A nanobody against the pilot lipoprotein GspS

The target was GspS, the type II secretion system pilot lipoprotein of Enterobacterales: MGNKLNLLVRTTSLFLVVAMAGCQNPQLTERQKTMSLNEQYNQLASVVAATKYLKYKCSRSDLPADSVIMKTANRVAVQKGWHSLSTEELVKHSDDIYHRLTKDSTQEQIKCNDFNRQLRKFINEL

The starting binder was a nanobody of 118 residues: QVQLQESGGGLVQPGGSLRLSCAASGSIYKANHRGWYRQVPGKERELVATILVIFLFLFADSARGRFTISRGNAKNTVYLQMNNLKPEDTAVYYCWSFEVNKEGKRTWGQGTQVTVSS

The two are predicted to dock like this:
């Protein structure tokens, strides 16, 4: 209990980058709820695109079909309260981001390592 | 044509922090990927951080956990927040921009010196 309170206060200080307007955790949550439609699309499309990159470029053949990845992204969107997203537009955004990832000259192993780390929670939802 | 200008470098003690800025000027394009490389004299440039999209980042192992990369409100400026700096972070830091509709080449800035005194 005391560690949680001390952590919350220290997290508020450490959260300057991520939760600046959320020095209290509720304000961070409110920012997520007020995310613009374009930001919602960009966030989900980036997750879908990076997951496909893991599947096709990082030997993650264990990852499911693209349609399952997209269905999971839509479910996560609903869980976040994002009800205005069009699957068609999400597909278009994710395809664009995927192609940009394949053209980015950063070493493939760096992309694979970072995407595996960043996408762990999303992959667990597949 | 796009020109990139770094700022925010300087001398800092070990454990300190710096925030580098990379402003883009000239014919502004919708640059999709931005990032930072650094170069120690006599060595090749090495990746520090890339911001691909709002929520997707690439970091060198040496930077992960200590550095953060972000875009400014106007989207023409990219920042590198460097915390817990170490002497081995001493280098010239270059920002770059990769524009999808251009030949697939990166545009580089002039560089800014970061020195971490031991």
């Amino acid at each position: 209990m005391g560690n949680k309170l001390n952590l919350l206060v220290r997290t508020t200080s450490l959260f300057l980058v991520v939760a600046m307007a959320g020095c209290q955790n509720p304000q961070l949550t409110e920012r997520q709820k007020t995310m613009s439609l374009n930001e919602q699309y960009n966030q989900l499309a980036s997750v879908v695109a990076a997951t496909k990159y893991l599947k096709y470029k990082c030997s993650r053949s264990d990852l499911p079909a693209d349609s399952v990845i997209m269905k999971t992204a839509n479910r996560v969107a609903v869980q976040k309260g994002w009800h205005s997203l069009s699957t068609e537009e999400l597909v278009k955004h994710s395809d664009d981001i995927y192609h940009r990832l394949t053209k980015d000259s950063t070493q493939e192993q760096i992309k694979c390592n970072d995407f595996n780390r960043q996408l762990r929670k999303f992959i667990n939802e597949l | 044509q796009v020109q990139l200008q770094e700022s925010g470098g300087g001398l800092v003690q070990p454990g300190g922090s710096l925030r580098l800025s990379c402003a883009a000027s000239g014919s502004i394009y919708k640059a999709n990927h931005r990032g930072w490389y650094r170069q120690v004299p006599g060595k090749e440039r090495e990746l520090v951080a890339t911001i691909l999209v709002i929520f997707l980042f690439l970091f060198a192992d040496s930077a992960r956990g200590r550095f953060t990369i972000s875009r400014g409100n106007a989207k023409n400026t990219v920042y590198l927040q460097m915390n817990n700096l170490k002497p081995e972070d001493t280098a010239v830091y270059y920002c770059w921009s990769f524009e999808v509709n251009k030949e697939g080449k990166r545009t580089w800035g002039q560089g800014t010196q970061v020195t971490v005194s031991s």

Residues are numbered sequentially along each chain, not by an antibody scheme. Every structure and outcome here was computed, and none rests on a binding measurement.

The site was mostly helical. It combined the target's nonpolar Ala50, Ile97, Leu101 and Phe115 with its charged Arg100, Asp104 and Asp114. The binder's CDR2 loop lay across it from Leu52 to Phe59, with backbone hydrogen bonds from Phe57 to target Gln118 and from Phe59 to target Asp114. CDR1 and CDR3 met the target around Arg100 to Thr106, and framework Arg64 formed a salt bridge with Asp114. Each mutant was built on and compared with the best design so far, called the reference. Mutations always refer to the binder.

Combining p.Ile54Val, p.Phe57Tyr and p.Leu58Asp weakened the modelled interaction. The mutant could not be placed reliably, so its contacts were unknown. Binder Leu58 had rested against the target's Thr106, Lys111, Asp114 and Phe115. An aspartate there would lose nonpolar surface and bring a negative charge near Asp114, a plausible cost, although the other CDR2 changes may have contributed.

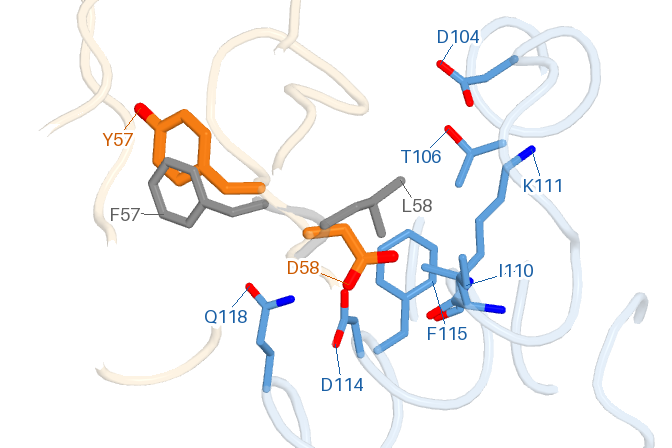
Mutations p.Leu58Asp and p.Phe57Tyr are overlaid on the earlier pose near Lys111, Asp114, Phe115 and Gln118, with old side chains gray, new ones orange and target residues blue. The close-ups each come from a single predicted structure, whose polar contacts are dashed; the discussion ignores those that don't recur across predictions.

With p.Phe55Tyr and p.Arg106Trp, the modelled interaction became much weaker, and the binding arrangement was again uncertain. Binder Phe55 had touched target Met35 and Gln43, while binder Arg106 had hydrogen-bonded to target Ser105 and Thr106. Tryptophan probably could not reproduce arginine's flexible polar reach, but the two mutations could not be judged separately.

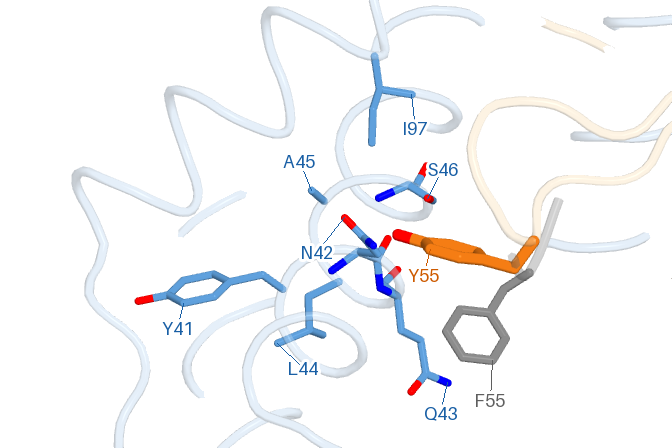
Mutation p.Phe55Tyr is superimposed on the earlier pose beside target Asn42, Gln43 and Ser46.

A mutant carrying p.Thr50Ala, p.Leu56Glu and p.Phe59Tyr also had a far weaker modelled interaction, with no trustworthy placement. Binder Thr50 had only grazed the target, and Phe59 had bonded through its backbone. Leu56, however, had nestled among the target's Ala50, Leu101 and Phe115, where burying a carboxylate would be expected to cost most.

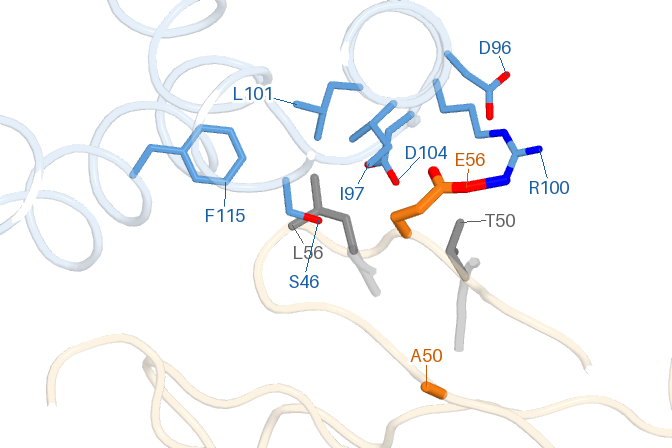
Mutations p.Leu56Glu and p.Thr50Ala are shown with target Ser46, Leu101 and Phe115.

The set p.Ile54Phe, p.Phe57Thr and p.Val100Arg strengthened the modelled interaction and became the reference. Binder Phe54 still lay against target Asn42, and Thr57 kept the backbone bond to target Gln118, which evidently needed no aromatic ring. The binder's new Arg100 leaned on the target's own Arg100 despite their like charges. Elsewhere, binder His33 lost its bond to target Asp104, and Phe55 left target Met35. These contacts did not explain the gain or single out a mutation.

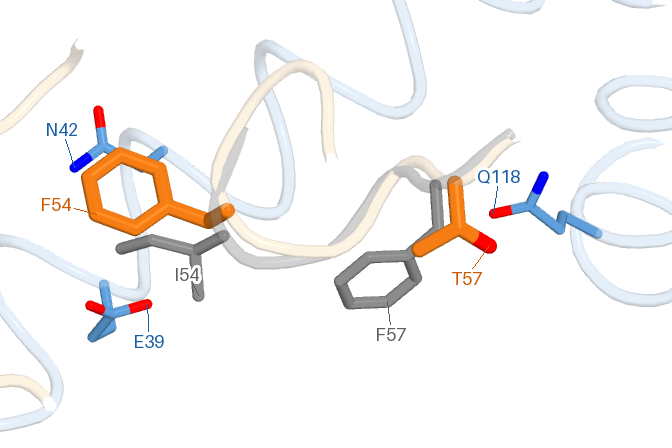
Mutations p.Phe57Thr and p.Ile54Phe appear with target Glu39, Asn42 and Gln118.

On its own, p.Phe98Glu made the modelled interaction stronger still, and it was carried forward. Binder Phe98 had no consistent partner in the reference. The glutamate sat near the like-charged target Asp104, yet binder His33 regained its hydrogen bond to that residue. Replacing an idle hydrophobic ring at a polar edge may have helped, as may the nearby positive charge of target Arg100.

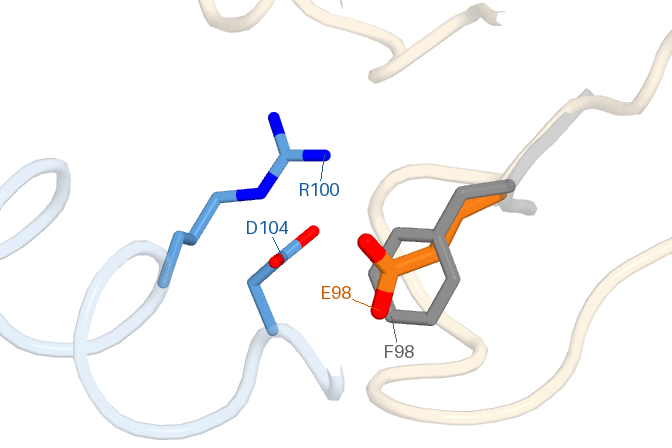
Mutation p.Phe98Glu is drawn with target Arg100 and Asp104.

Introduced alone, p.Leu56Glu sharply weakened the modelled interaction. The leucine had contacted the target's Ser46, Ala50, Leu101 and Phe115, whereas the mutant found no dependable position. This mutation was therefore damaging by itself, probably because a largely nonpolar pocket cannot compensate a charge for the water it sheds.

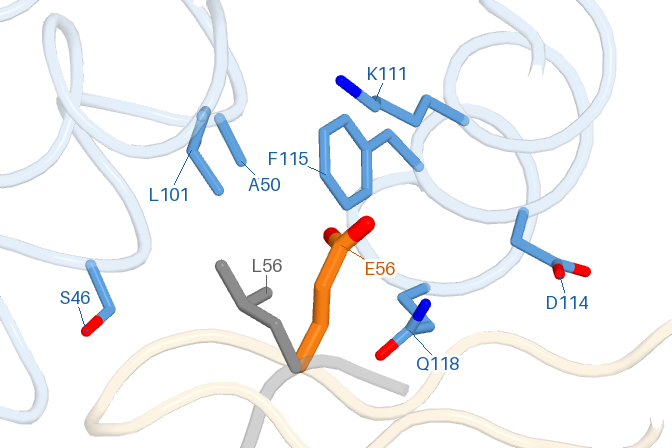
Mutation p.Leu56Glu is laid over the earlier pose among target Ser46, Ala50, Leu101 and Phe115.

After p.Phe59Lys, the modelled interaction was much weaker. The backbone bond to target Asp114 survived, but binder His33 lost its packing against target Arg100, and binder Phe55 lost target Ser46. Lysine gained no salt bridge with the aspartate. The ring may have supported the shape of CDR2, though the local contacts did not establish that.

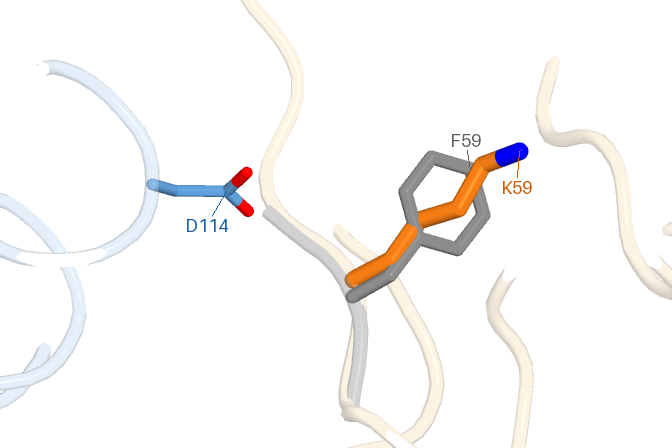
Mutation p.Phe59Lys is shown near target Asp114, with the old binder superimposed on the new pose.

Together, p.Leu52Tyr and p.Phe54Tyr left the modelled interaction about unchanged, so the reference stayed. Binder Tyr52 kept the leucine's contacts with target Leu101, Asp104 and Phe115 and added a hydrogen bond to Asp104, while Tyr54 held target Asn42 but lost Ile97. Binder Glu98 gained a salt bridge with target Arg100, and Thr57 a further bond to Gln118. However, binder His33 let go of Asp104, so gains and losses may have cancelled.

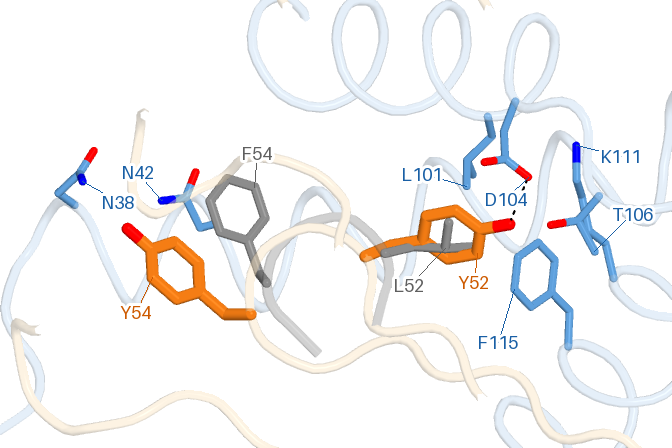
Mutations p.Leu52Tyr and p.Phe54Tyr are seen with target Asn42, Leu101, Asp104 and Phe115, the old binder overlaid on the new pose.

The single change p.Val53Tyr gave a weaker modelled interaction. Binder Val53 had touched target Ile97. Tyrosine kept that contact and also reached target Arg100, forming a hydrogen bond. Extra contacts thus did not guarantee improvement, and the bulky ring may have fitted less comfortably than valine.

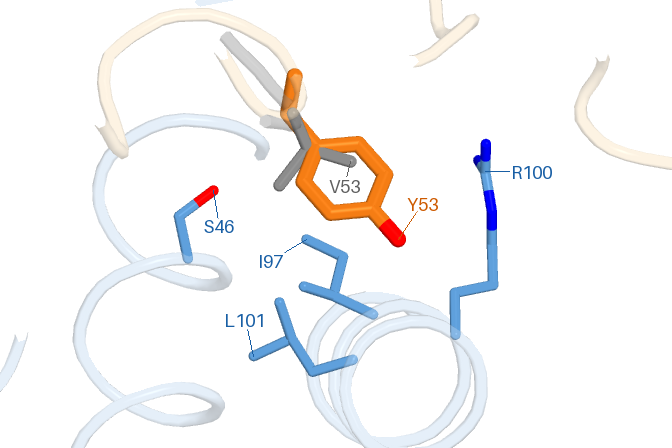
Mutation p.Val53Tyr is pictured with target Ile97, Arg100 and Leu101.

Pairing p.Leu56Tyr with p.Arg100Gln greatly weakened the modelled interaction and left the complex poorly defined. Tyrosine would bring a hydroxyl into the nonpolar surroundings of binder Leu56. Glutamine would remove the salt bridge that binder Arg100 made with target Asp96 in this reference. Either could have been responsible.

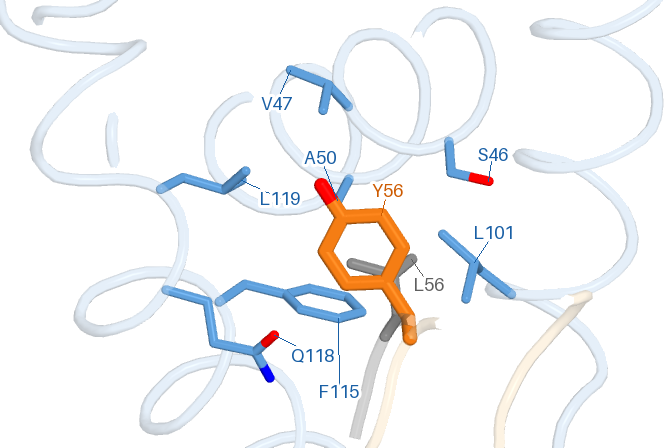
Mutation p.Leu56Tyr is displayed among target Ala50, Leu101, Phe115 and Leu119.

With p.Leu56Phe and p.Lys105Ala, the modelled interaction grew stronger, and this mutant became the reference. Binder Phe56 retained the target's Ser46, Ala50 and Phe115, gave up Leu101, and reached Gln118 and Leu119. Binder His33 exchanged its bond to Asp104 for one to the backbone of target Arg100, with which binder Glu98 now formed a salt bridge. Neither lysine nor alanine at binder position 105 made lasting contact. Better filling by a ring without a polar group was the likelier explanation, though it was not isolated.

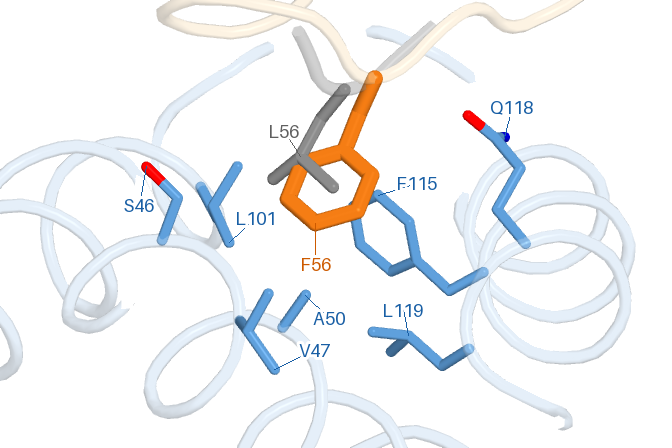
Mutation p.Leu56Phe is shown with target Ala50, Phe115, Gln118 and Leu119.

Adding p.Asn32Phe and p.Leu52Tyr made the modelled interaction far weaker. Binder Asn32 had only brushed target Arg100, whereas phenylalanine pressed against it and Ile97. Tyr52 bonded to target Asp104 but lost Lys111. The binder shifted, and its Ala31 and His33 lost their hydrogen bonds to target Arg100, suggesting that the larger side chains displaced CDR1.

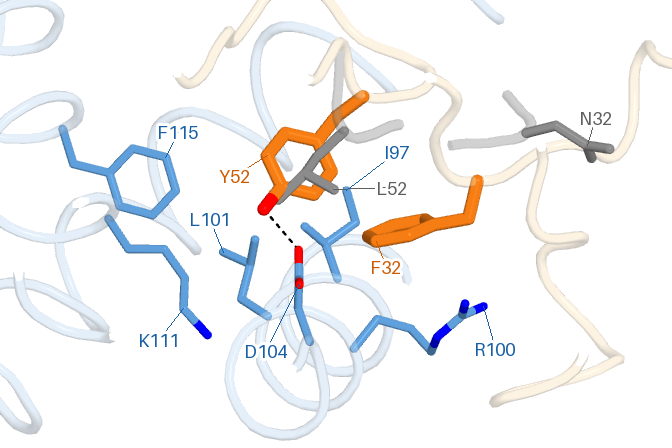
Mutations p.Leu52Tyr and p.Asn32Phe appear with target Ile97, Arg100, Asp104 and Phe115, the old binder laid onto the new pose.

A much weaker modelled interaction also followed p.Asn32Phe with p.Arg106Glu. Binder Arg106 had made a salt bridge with target Asp104 and hydrogen bonds to Ser105 and Thr106, but glutamate merely skimmed Ser105. Phe32 lay against target Arg100, and the bonds from binder Ala31 and His33 vanished again. Charge reversal and disruption of CDR1 probably both mattered.

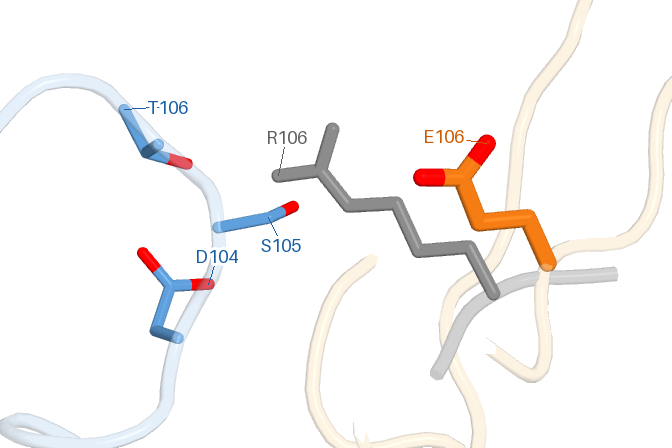
Mutation p.Arg106Glu is drawn beside target Asp104, Ser105 and Thr106.

Combining p.Asn32Phe with p.Val53Ser weakened the modelled interaction. Binder Ser53 traded valine's contact with target Ile97 for hydrogen bonds to Ser46, while Phe32 met Ile97 and Arg100. Binder Leu52 lost target Phe115, and Ala31 lost its backbone bond to target Arg100. That bond disappeared in every Phe32 mutant, which implicated the ring without isolating its effect.

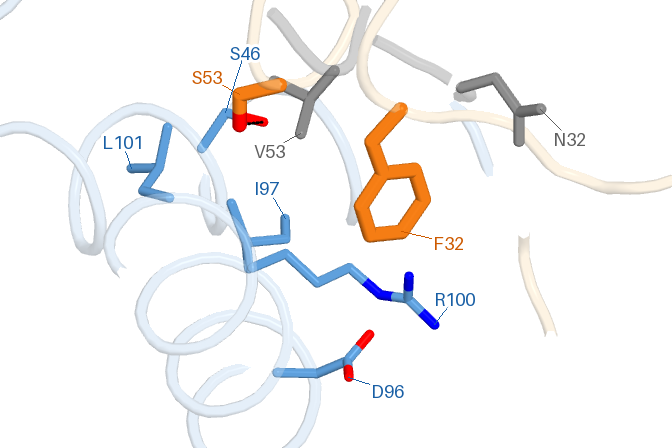
Mutations p.Val53Ser and p.Asn32Phe are shown with target Ser46, Ile97 and Arg100.

By itself, p.Leu52Tyr left the modelled interaction much weaker. Tyrosine again bonded to target Asp104 and kept Leu101 and Phe115, but lost Lys111, while binder Phe55 and Phe56 gained contact with target Val47. These changes hardly explained so large a drop. Tyr52 had been tolerated alongside Tyr54 and Leu56, so its effect apparently depended on its neighbours, and it may have crowded a loop now carrying Phe56.

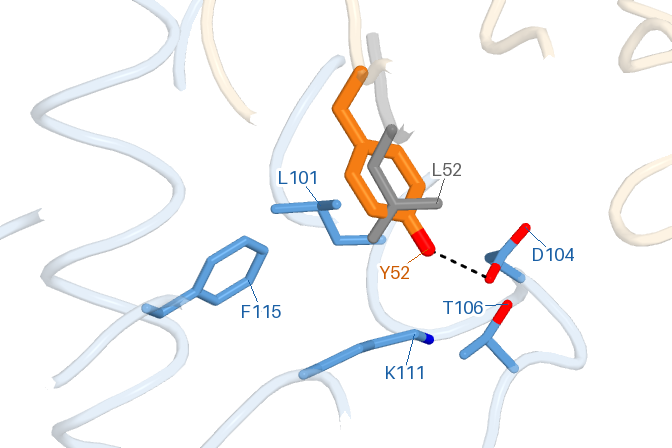
Mutation p.Leu52Tyr is pictured with target Leu101, Asp104, Lys111 and Phe115.

The best design carried p.Ile54Phe, p.Leu56Phe, p.Phe57Thr, p.Phe98Glu, p.Val100Arg and p.Lys105Ala. Its modelled interaction was far stronger than that of the starting nanobody, and its interface was predicted with confidence.

Its sequence was: QVQLQESGGGLVQPGGSLRLSCAASGSIYKANHRGWYRQVPGKERELVATILVFFFTLFADSARGRFTISRGNAKNTVYLQMNNLKPEDTAVYYCWSEERNKEGARTWGQGTQVTVSS

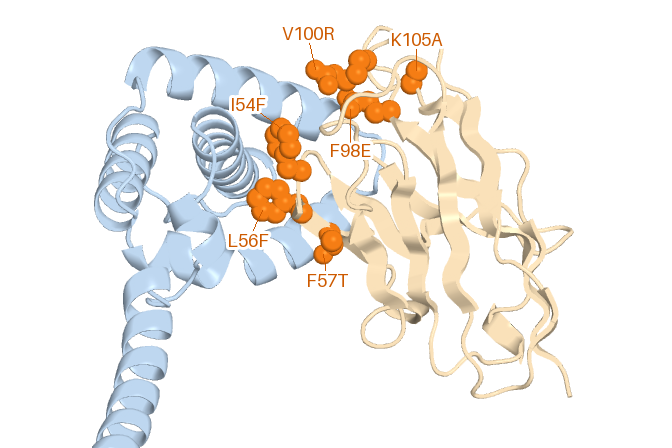
The whole final complex shows the target in pale blue, the binder in pale orange and the side chains that differ from the start as orange spheres.

Overall, the predictions favored a nonpolar CDR2 core: phenylalanine at binder position 56 against target Ala50, Phe115 and Leu119, leucines at 52 and 58, and a compact valine at 53 beside target Ile97. Phe54 and Phe55 covered the target's Asn42, Gln43 and Ser46. Positions 57 and 59 bonded through the backbone to target Gln118 and Asp114, with threonine sufficient at 57 and phenylalanine preferred at 59. Around this core, the models favored complementary charges, pairing binder Glu98 with target Arg100, binder Arg106 with target Asp104, and binder Arg64 with target Asp114. They also favored leaving CDR1 free to hydrogen-bond to target Arg100.

The clearest changes to avoid were glutamate at 56, lysine at 59, tyrosine at 53, and tyrosine at 52 alongside Phe56. Aspartate at 58, tyrosine at 56, phenylalanine at 32 and loss of Arg106 were also disfavored, though only in combinations. An added hydrogen bond was not enough to improve the prediction where it appeared to disturb the surrounding fit.